Side-chain swaps in a minibinder against TraF

The target was the conjugal transfer protein TraF from Aliivibrio.

Target sequence: PEGPQGPEGPQGPEGPSGPDESAILDDMNDSLNDMASEISQGGLTPSEIDDMQAELDDMQTELDALPDSPEKAGVQEDIDELNNFLEDLES

Starting binder: SKKLIYELMRFNFRNIKKAEAKMKMLKARIASKKARYKATKGSASKEQQQQAQASIKADQQQYQKAKQSKKDVKKTLQSLKKKAAA

Predicted starting complex, target first:
Amino acid sequence: PEGPQGPEGPQGPEGPSGPDESAILDDMNDSLNDMASEISQGGLTPSEIDDMQAELDDMQTELDALPDSPEKAGVQEDIDELNNFLEDLES
Amino acid sequence: SKKLIYELMRFNFRNIKKAEAKMKMLKARIASKKARYKATKGSASKEQQQQAQASIKADQQQYQKAKQSKKDVKKTLQSLKKKAAA
Repeated sequence: PEGPQGPEGPQGPEGPSGPDESAILDDMNDSLNDMASEISQGGLTPSEIDDMQAELDDMQTELDALPDSPEKAGVQEDIDELNNFLEDLES
Repeated sequence: SKKLIYELMRFNFRNIKKAEAKMKMLKARIASKKARYKATKGSASKEQQQQAQASIKADQQQYQKAKQSKKDVKKTLQSLKKKAAA
């Protein structure tokens, strides 16, 4: 039988998100890019705009729970821009 | 609206750059993991070898996901460029 696993050596955790947070942020990026693609196609109904705004609100709540990182800041910027696009479409 | 089209083009271009940065980071991390695996394989347990190989494969899968995301965003950008020209 193999001996016990030694502890991983100390690595200073520096820089971006951990593995779980990175996967969550990647999924958010995918959703945001899909939303941008739908907006670019045009023809959104008011109900579809409302649905996207609700999705962005849900995403904002999930994002706020994540630790600060450059990836989080990038997702925040994209949420803000898509909200602006959707507000422009409503006006 | 041409304003919206140009703003969407900027959004997509920025996301292409985000995907490229992710791919660059993953390529470097994969290379580092492969070098460590090669250097330690002779003394590593079978379980340690399997864990190292799985870790490399996971990064390779993440790289391919980022590459596909870049491809998809580039298609949206190309569509927007056609709309801006029309």

All structures and outcomes here were predicted, not measured, and real binding may differ.

Step 1. L8A/F11N/E47Q replaced the binder's Leu8, which lay against target Ile39, Ser40 and Phe85, and Phe11, which sat among target Ala36, Asp78, Glu81, Leu82 and Phe85. Both were on the first helix; Glu47, on the second, had no steady partner. From what the model said, the swaps likely diminished binding greatly. No reliable binding position emerged, plausibly because smaller side chains left the target's hydrophobic patch uncovered.

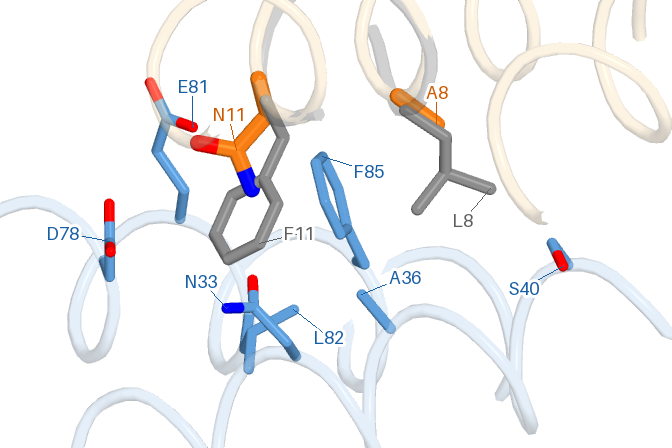
F11N and L8A overlaid on the earlier pose near target Ser40 and Phe85, with old side chains gray, new ones orange and target residues blue. In every panel, a dashed line is a polar contact in that particular model; the text follows the consensus of the predictions, so the two can differ.

Step 2. F11N/N15S/K22N changed the binder's Phe11 together with Asn15 and Lys22. Asn15 hydrogen-bonded to target Asp78, and Lys22 engaged target Ser22 and Asp26. Against the target, the variant was predicted to perform far worse than the incumbent, still the starting design. Its placement was uncertain, and lost packing, lost polar bonds or both could have been responsible.

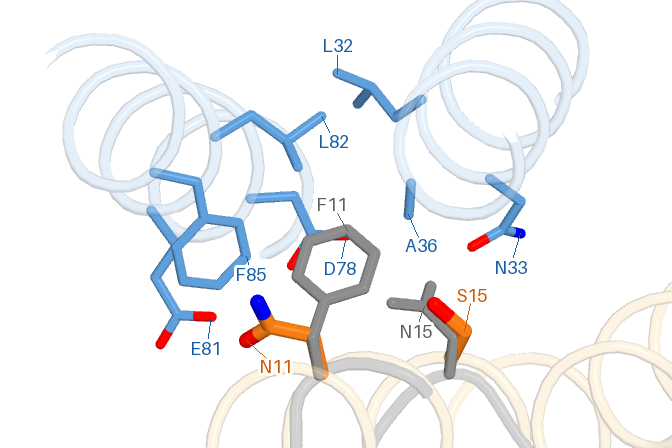
F11N and N15S overlaid near target Asn33, Asp78 and Phe85.

Step 3. Q62R replaced a glutamine on the binder's second helix that only grazed target Asp26. The variant was expected to show weaker binding than the incumbent. Arg62 formed a salt bridge with target Asp20, so the contacts did not explain the decline.

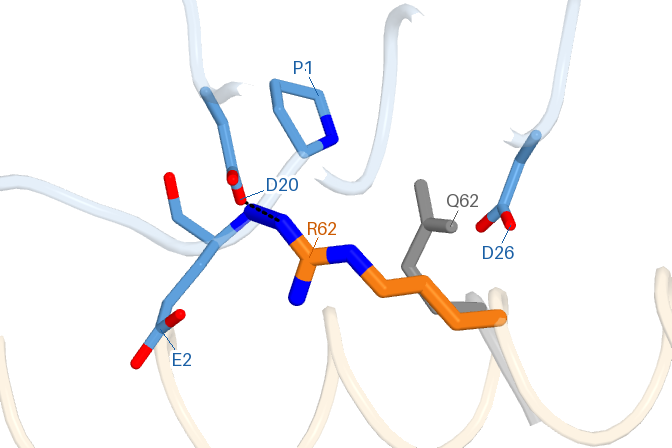
Q62R with target Asp20 and Asp26.

Step 4. F11H/R14N/K22N altered the binder's Phe11 on the hydrophobic patch, Arg14, which bridged to target Glu77, Asp78 and Glu81, and Lys22, paired with target Asp26. With these swaps in place, the modelled binder appeared to fall far below the incumbent. It found no dependable pose, perhaps because it gave up hydrophobic surface and positive charge against a very acidic target.

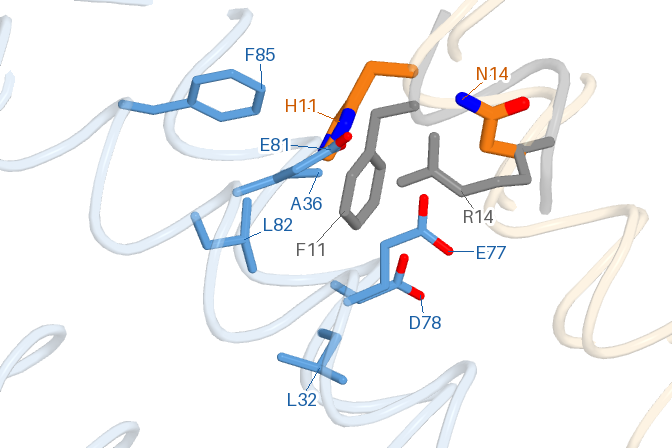
F11H and R14N overlaid near target Glu77, Asp78 and Phe85.

Step 5. K65R exchanged a lysine on the binder's second helix that formed salt bridges with target Asp27 and Asp30. Relative to the incumbent, predicted binding improved, and the swap was kept. Arg65 retained both bridges and also rested against target Asp26, suggesting that its broad guanidinium group covered this acidic cluster more fully.

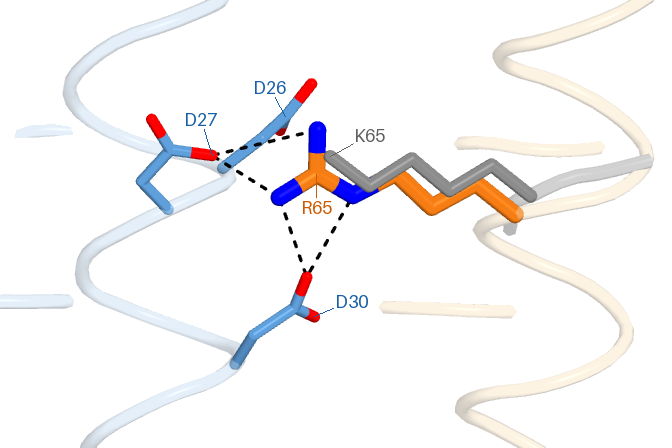
K65R with target Asp26, Asp27 and Asp30.

Step 6. Q62R was tried again, now alongside binder Arg65, with Gln62 still brushing target Asp26. According to the model, it likely diminished binding. Arg62 merely skimmed target Ser22, so the added charge may have lacked a useful partner.

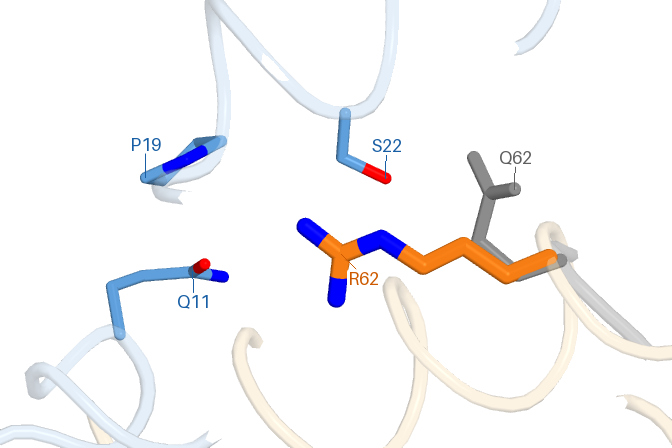
Q62R near target Pro19 and Ser22, with the old binder overlaid on the new pose.

Step 7. E7D/A58F/Q62R shortened the binder's Glu7, which touched target Phe85 but lay near the like-charged Asp88. It also replaced Ala58, which had no steady contact, and Gln62, at the edge of target Asp26. The variant performed better in the prediction and became the incumbent. Asp7 kept the packing without the close like charge, Phe58 grazed target Pro19, and Arg62 now bridged to Asp26. Binder Arg65 gained packing against target Asp27, while binder Lys22 lost its hydrogen bond to Ser22. Reduced repulsion and the new bridge may both have helped, but this step did not separate them.

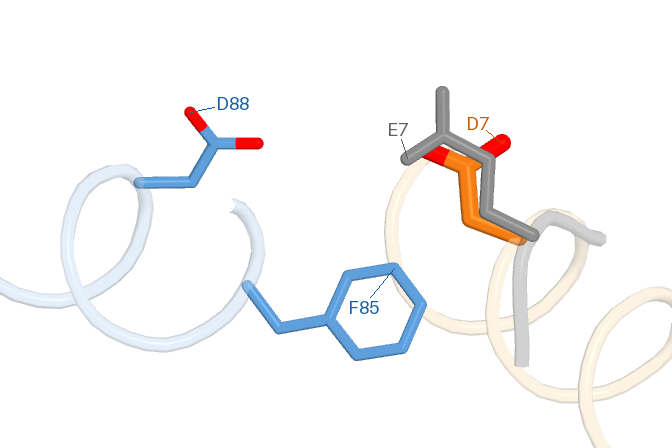
E7D with target Phe85 and Asp88.

Step 8. R62H replaced the binder arginine newly paired with target Asp26. The variant was predicted to bind more weakly than the incumbent. His62 hydrogen-bonded to Asp26 and leaned on target Ala23, but a mostly neutral ring was probably a poor substitute for a full charge.

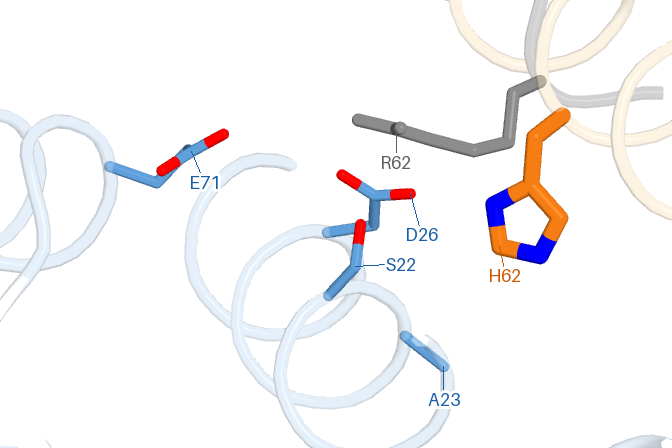
R62H with target Ala23 and Asp26.

Step 9. N15F/R62M/L80S changed the binder's Asn15, which met target Asn33 and Asp78, Arg62, which bridged to target Asp26, and Leu80, which rested on target Ser40. With these in place, the binder appeared in the model to trail the incumbent badly. No trustworthy pose remained. Bulk at a polar site, lost charge and lost packing were all possible causes.

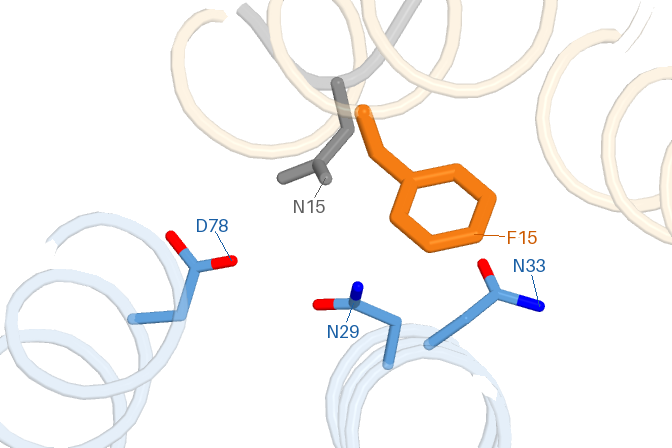
N15F with target Asn29, Asn33 and Asp78.

Step 10. L4A/L8K/F11Y altered the binder's hydrophobic stripe along the first helix. All three residues touched target Phe85, and Leu4 also reached target Leu89. Relative to the incumbent, computed binding deteriorated sharply, and the model could not place the binder with confidence. Burying a lysine is costly, which made L8K a suspect, though the other swaps may have contributed.

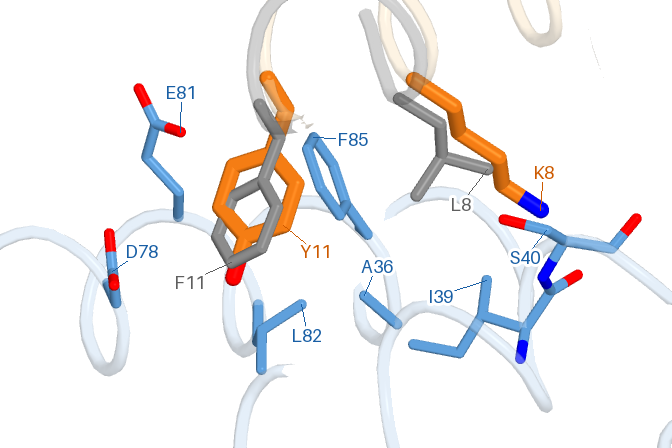
F11Y and L8K overlaid near target Ile39, Leu82 and Phe85.

Step 11. R65E/L80F/K83R changed the binder's Arg65, set against target Asp26, Asp27 and Asp30, plus Leu80 and Lys83, which met target Ser40 through packing and a backbone hydrogen bond respectively. The model indicated that binding was likely much diminished. It gave no reliable pose; a carboxylate facing the aspartates was a plausible cause, but was not tested alone.

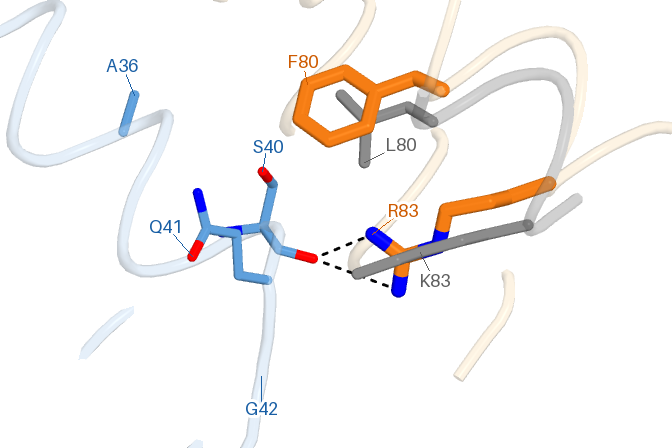
K83R and L80F with target Ser40 and Gln41.

Step 12. L8K/R14Q/F58W replaced the binder's Leu8 on the hydrophobic patch, Arg14 opposite target Glu77, Asp78 and Glu81, and Phe58, lightly touching target Pro19. Against the target, the modelled variant performed far worse than the incumbent. Its position was unresolved, possibly because charge was added at a nonpolar site and removed from an acidic one.

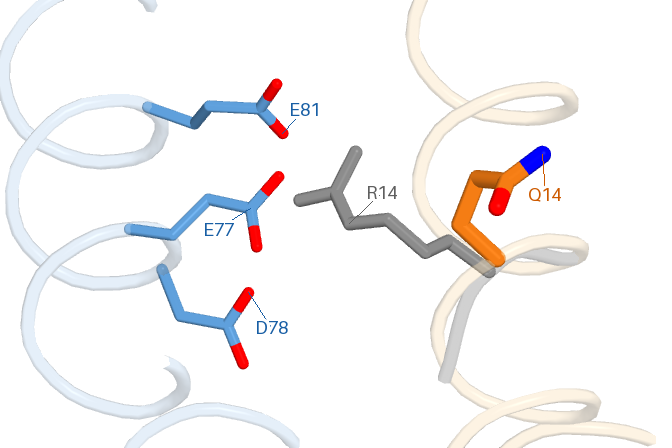
R14Q overlaid near target Glu77, Asp78 and Glu81.

Step 13. N15S/R62K/R65K shortened the binder's Asn15, bonded to target Asp78, and exchanged the arginines facing target Asp26, Asp27 and Asp30. The variant was expected to show much weaker binding than the incumbent. The lysines kept the salt bridges, but the packing at position 65 vanished, and Ser15 hydrogen-bonded to target Asn33 instead of Asp78. Preserving charge was apparently not enough.

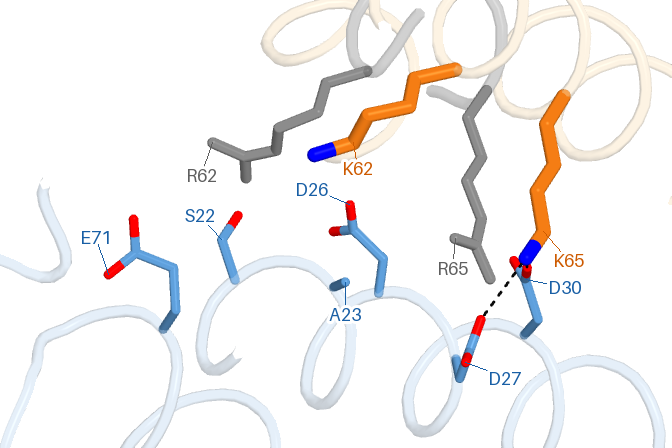
R65K and R62K with target Asp26, Asp27 and Asp30.

Step 14. L4F enlarged the binder leucine lying against target Phe85 and Leu89. With it in place, the binder appeared to roughly match the incumbent in the prediction, and the swap was not kept. Phe4 additionally reached target Ile39 and Asp88, and binder Ser69 gained a hydrogen bond to target Asn33. However, binder Leu8 and Arg14 lost their respective links to target Ser40 and Glu81, perhaps cancelling the gains.

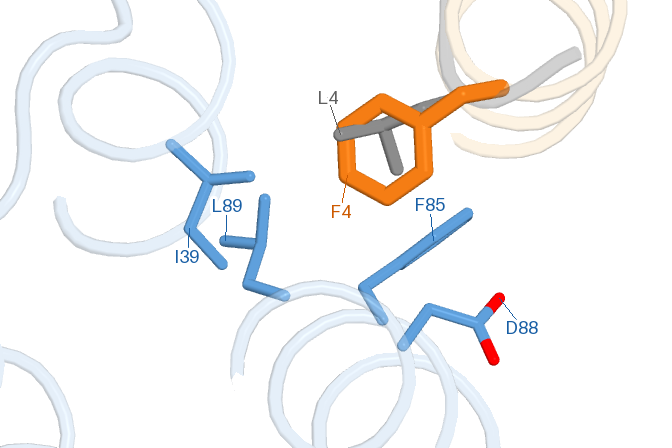
L4F with target Ile39, Phe85, Asp88 and Leu89.

Step 15. M25E replaced a methionine on the binder's first helix that had no regular target contact. Predicted binding persisted about unchanged, and the incumbent stayed. Glu25 lay near target Glu71, a like-charge pairing presumably tolerated because it was peripheral.

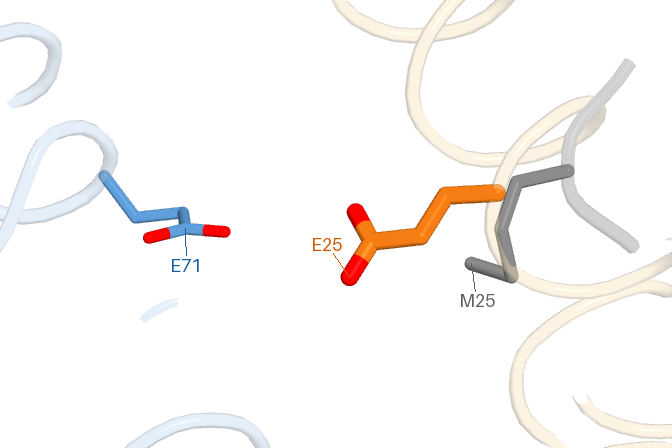
M25E with target Glu71.

Step 16. F13K/R29Q/R36H changed three residues on the binder's first helix, none in steady contact with the target. From what the model said, the swaps likely enhanced binding, and all were carried forward. Gln29 only brushed target Glu2, and the others still had no steady partner, so the contacts left the gain unexplained.

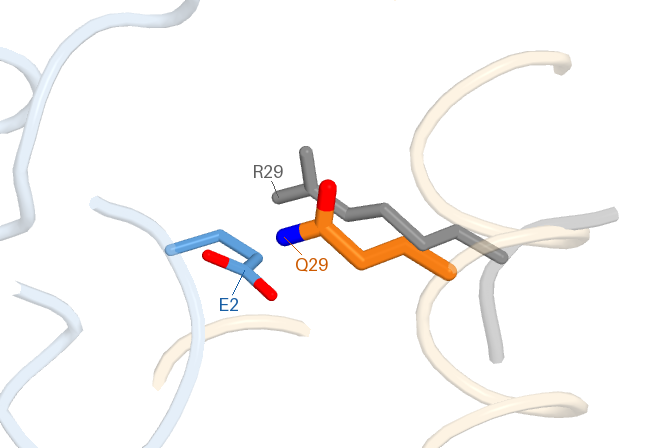
R29Q with target Glu2.

Step 17. K3N/F11A/Q51H replaced the binder's Lys3, which skimmed target Asp88, Phe11 on the hydrophobic patch, and Gln51, which had no lasting contact. The variant was computed to perform far worse than the incumbent, with no convincing pose. Losing the ring was the likeliest cause, although it was not isolated.

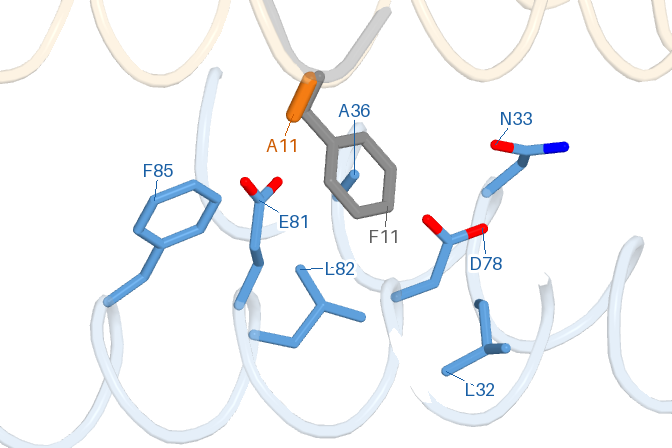
F11A overlaid near target Ala36, Leu82 and Phe85.

Step 18. R62Q restored the binder's original glutamine in place of an arginine that lay on target Ser22 and bridged to Asp26. Weaker binding than the incumbent's was predicted. Gln62 hardly reached Asp26, and binder Lys18, Phe58 and Arg65 respectively lost a bridge to target Glu77 and packing on target Pro19 and Asp27, though binder Lys22 regained its bond to Ser22. Given steps 3 and 6, arginine seemed useful here only when it paired with Asp26.

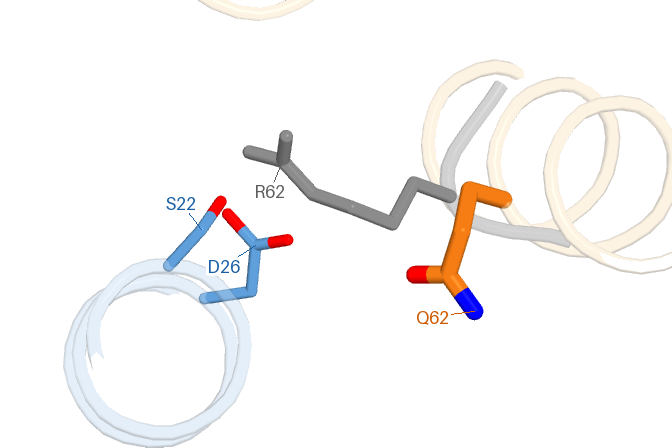
R62Q with target Ser22 and Asp26.

Step 19. F11R/R14Y/R65K changed the binder's Phe11 on the hydrophobic patch, Arg14 at the acidic cluster around target Asp78, and Arg65 at the one around target Asp27. So altered, the modelled binder appeared to underperform the incumbent by a wide margin. It could not be placed reliably, perhaps because a charge now faced nonpolar surface while a neutral ring faced carboxylates.

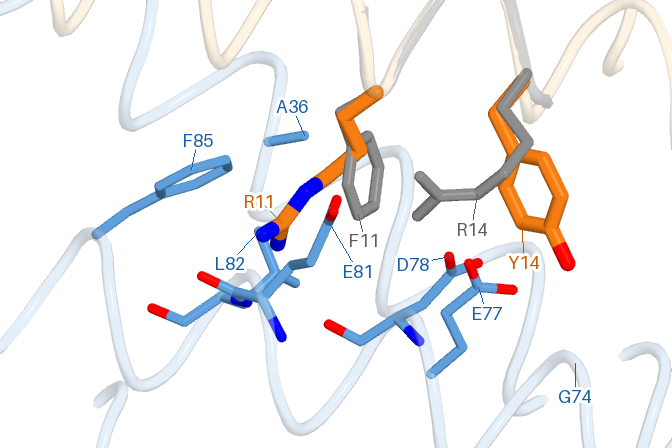
F11R and R14Y overlaid near target Glu77, Asp78 and Phe85.

The best design came from step 16. It carried E7D/F13K/R29Q/R36H/A58F/Q62R/K65R, had a confidently modelled interface and was predicted to be far better than the start.

Final binder: SKKLIYDLMRFNKRNIKKAEAKMKMLKAQIASKKAHYKATKGSASKEQQQQAQASIKFDQQRYQRAKQSKKDVKKTLQSLKKKAAA

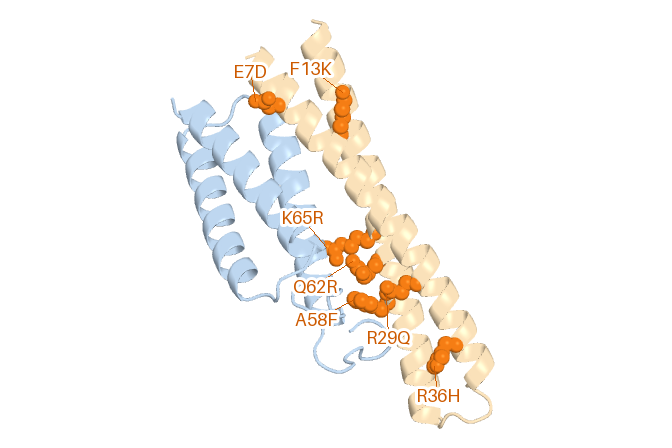
The final complex, with the target pale blue, the binder pale orange and side chains changed from the start as orange spheres.

The predictions favored a hydrophobic stripe of binder Leu4, Leu8 and Phe11 over target Ala36, Ile39, Leu82, Phe85 and Leu89, with phenylalanine also tolerated at position 4. Beside it, binder Arg14 and Lys18 supplied positive charge to the target's Glu77, Asp78 and Glu81 cluster, and Asn15 added a hydrogen bond. Every variant that changed position 8, 11, 14 or 15 fared far worse, although always with other swaps present.

At target Asp26, Asp27 and Asp30, the predictions favored arginine over lysine at binder position 65, and arginine at 62 provided it reached Asp26, with binder Lys22 alongside. Binder Phe58 covered target Pro19 at one end of the interface, while binder Leu80 and Lys83 met target Ser40 at the other. The modelling argued against small or polar residues in the stripe, and against removing or reversing the positive charges facing either acidic cluster.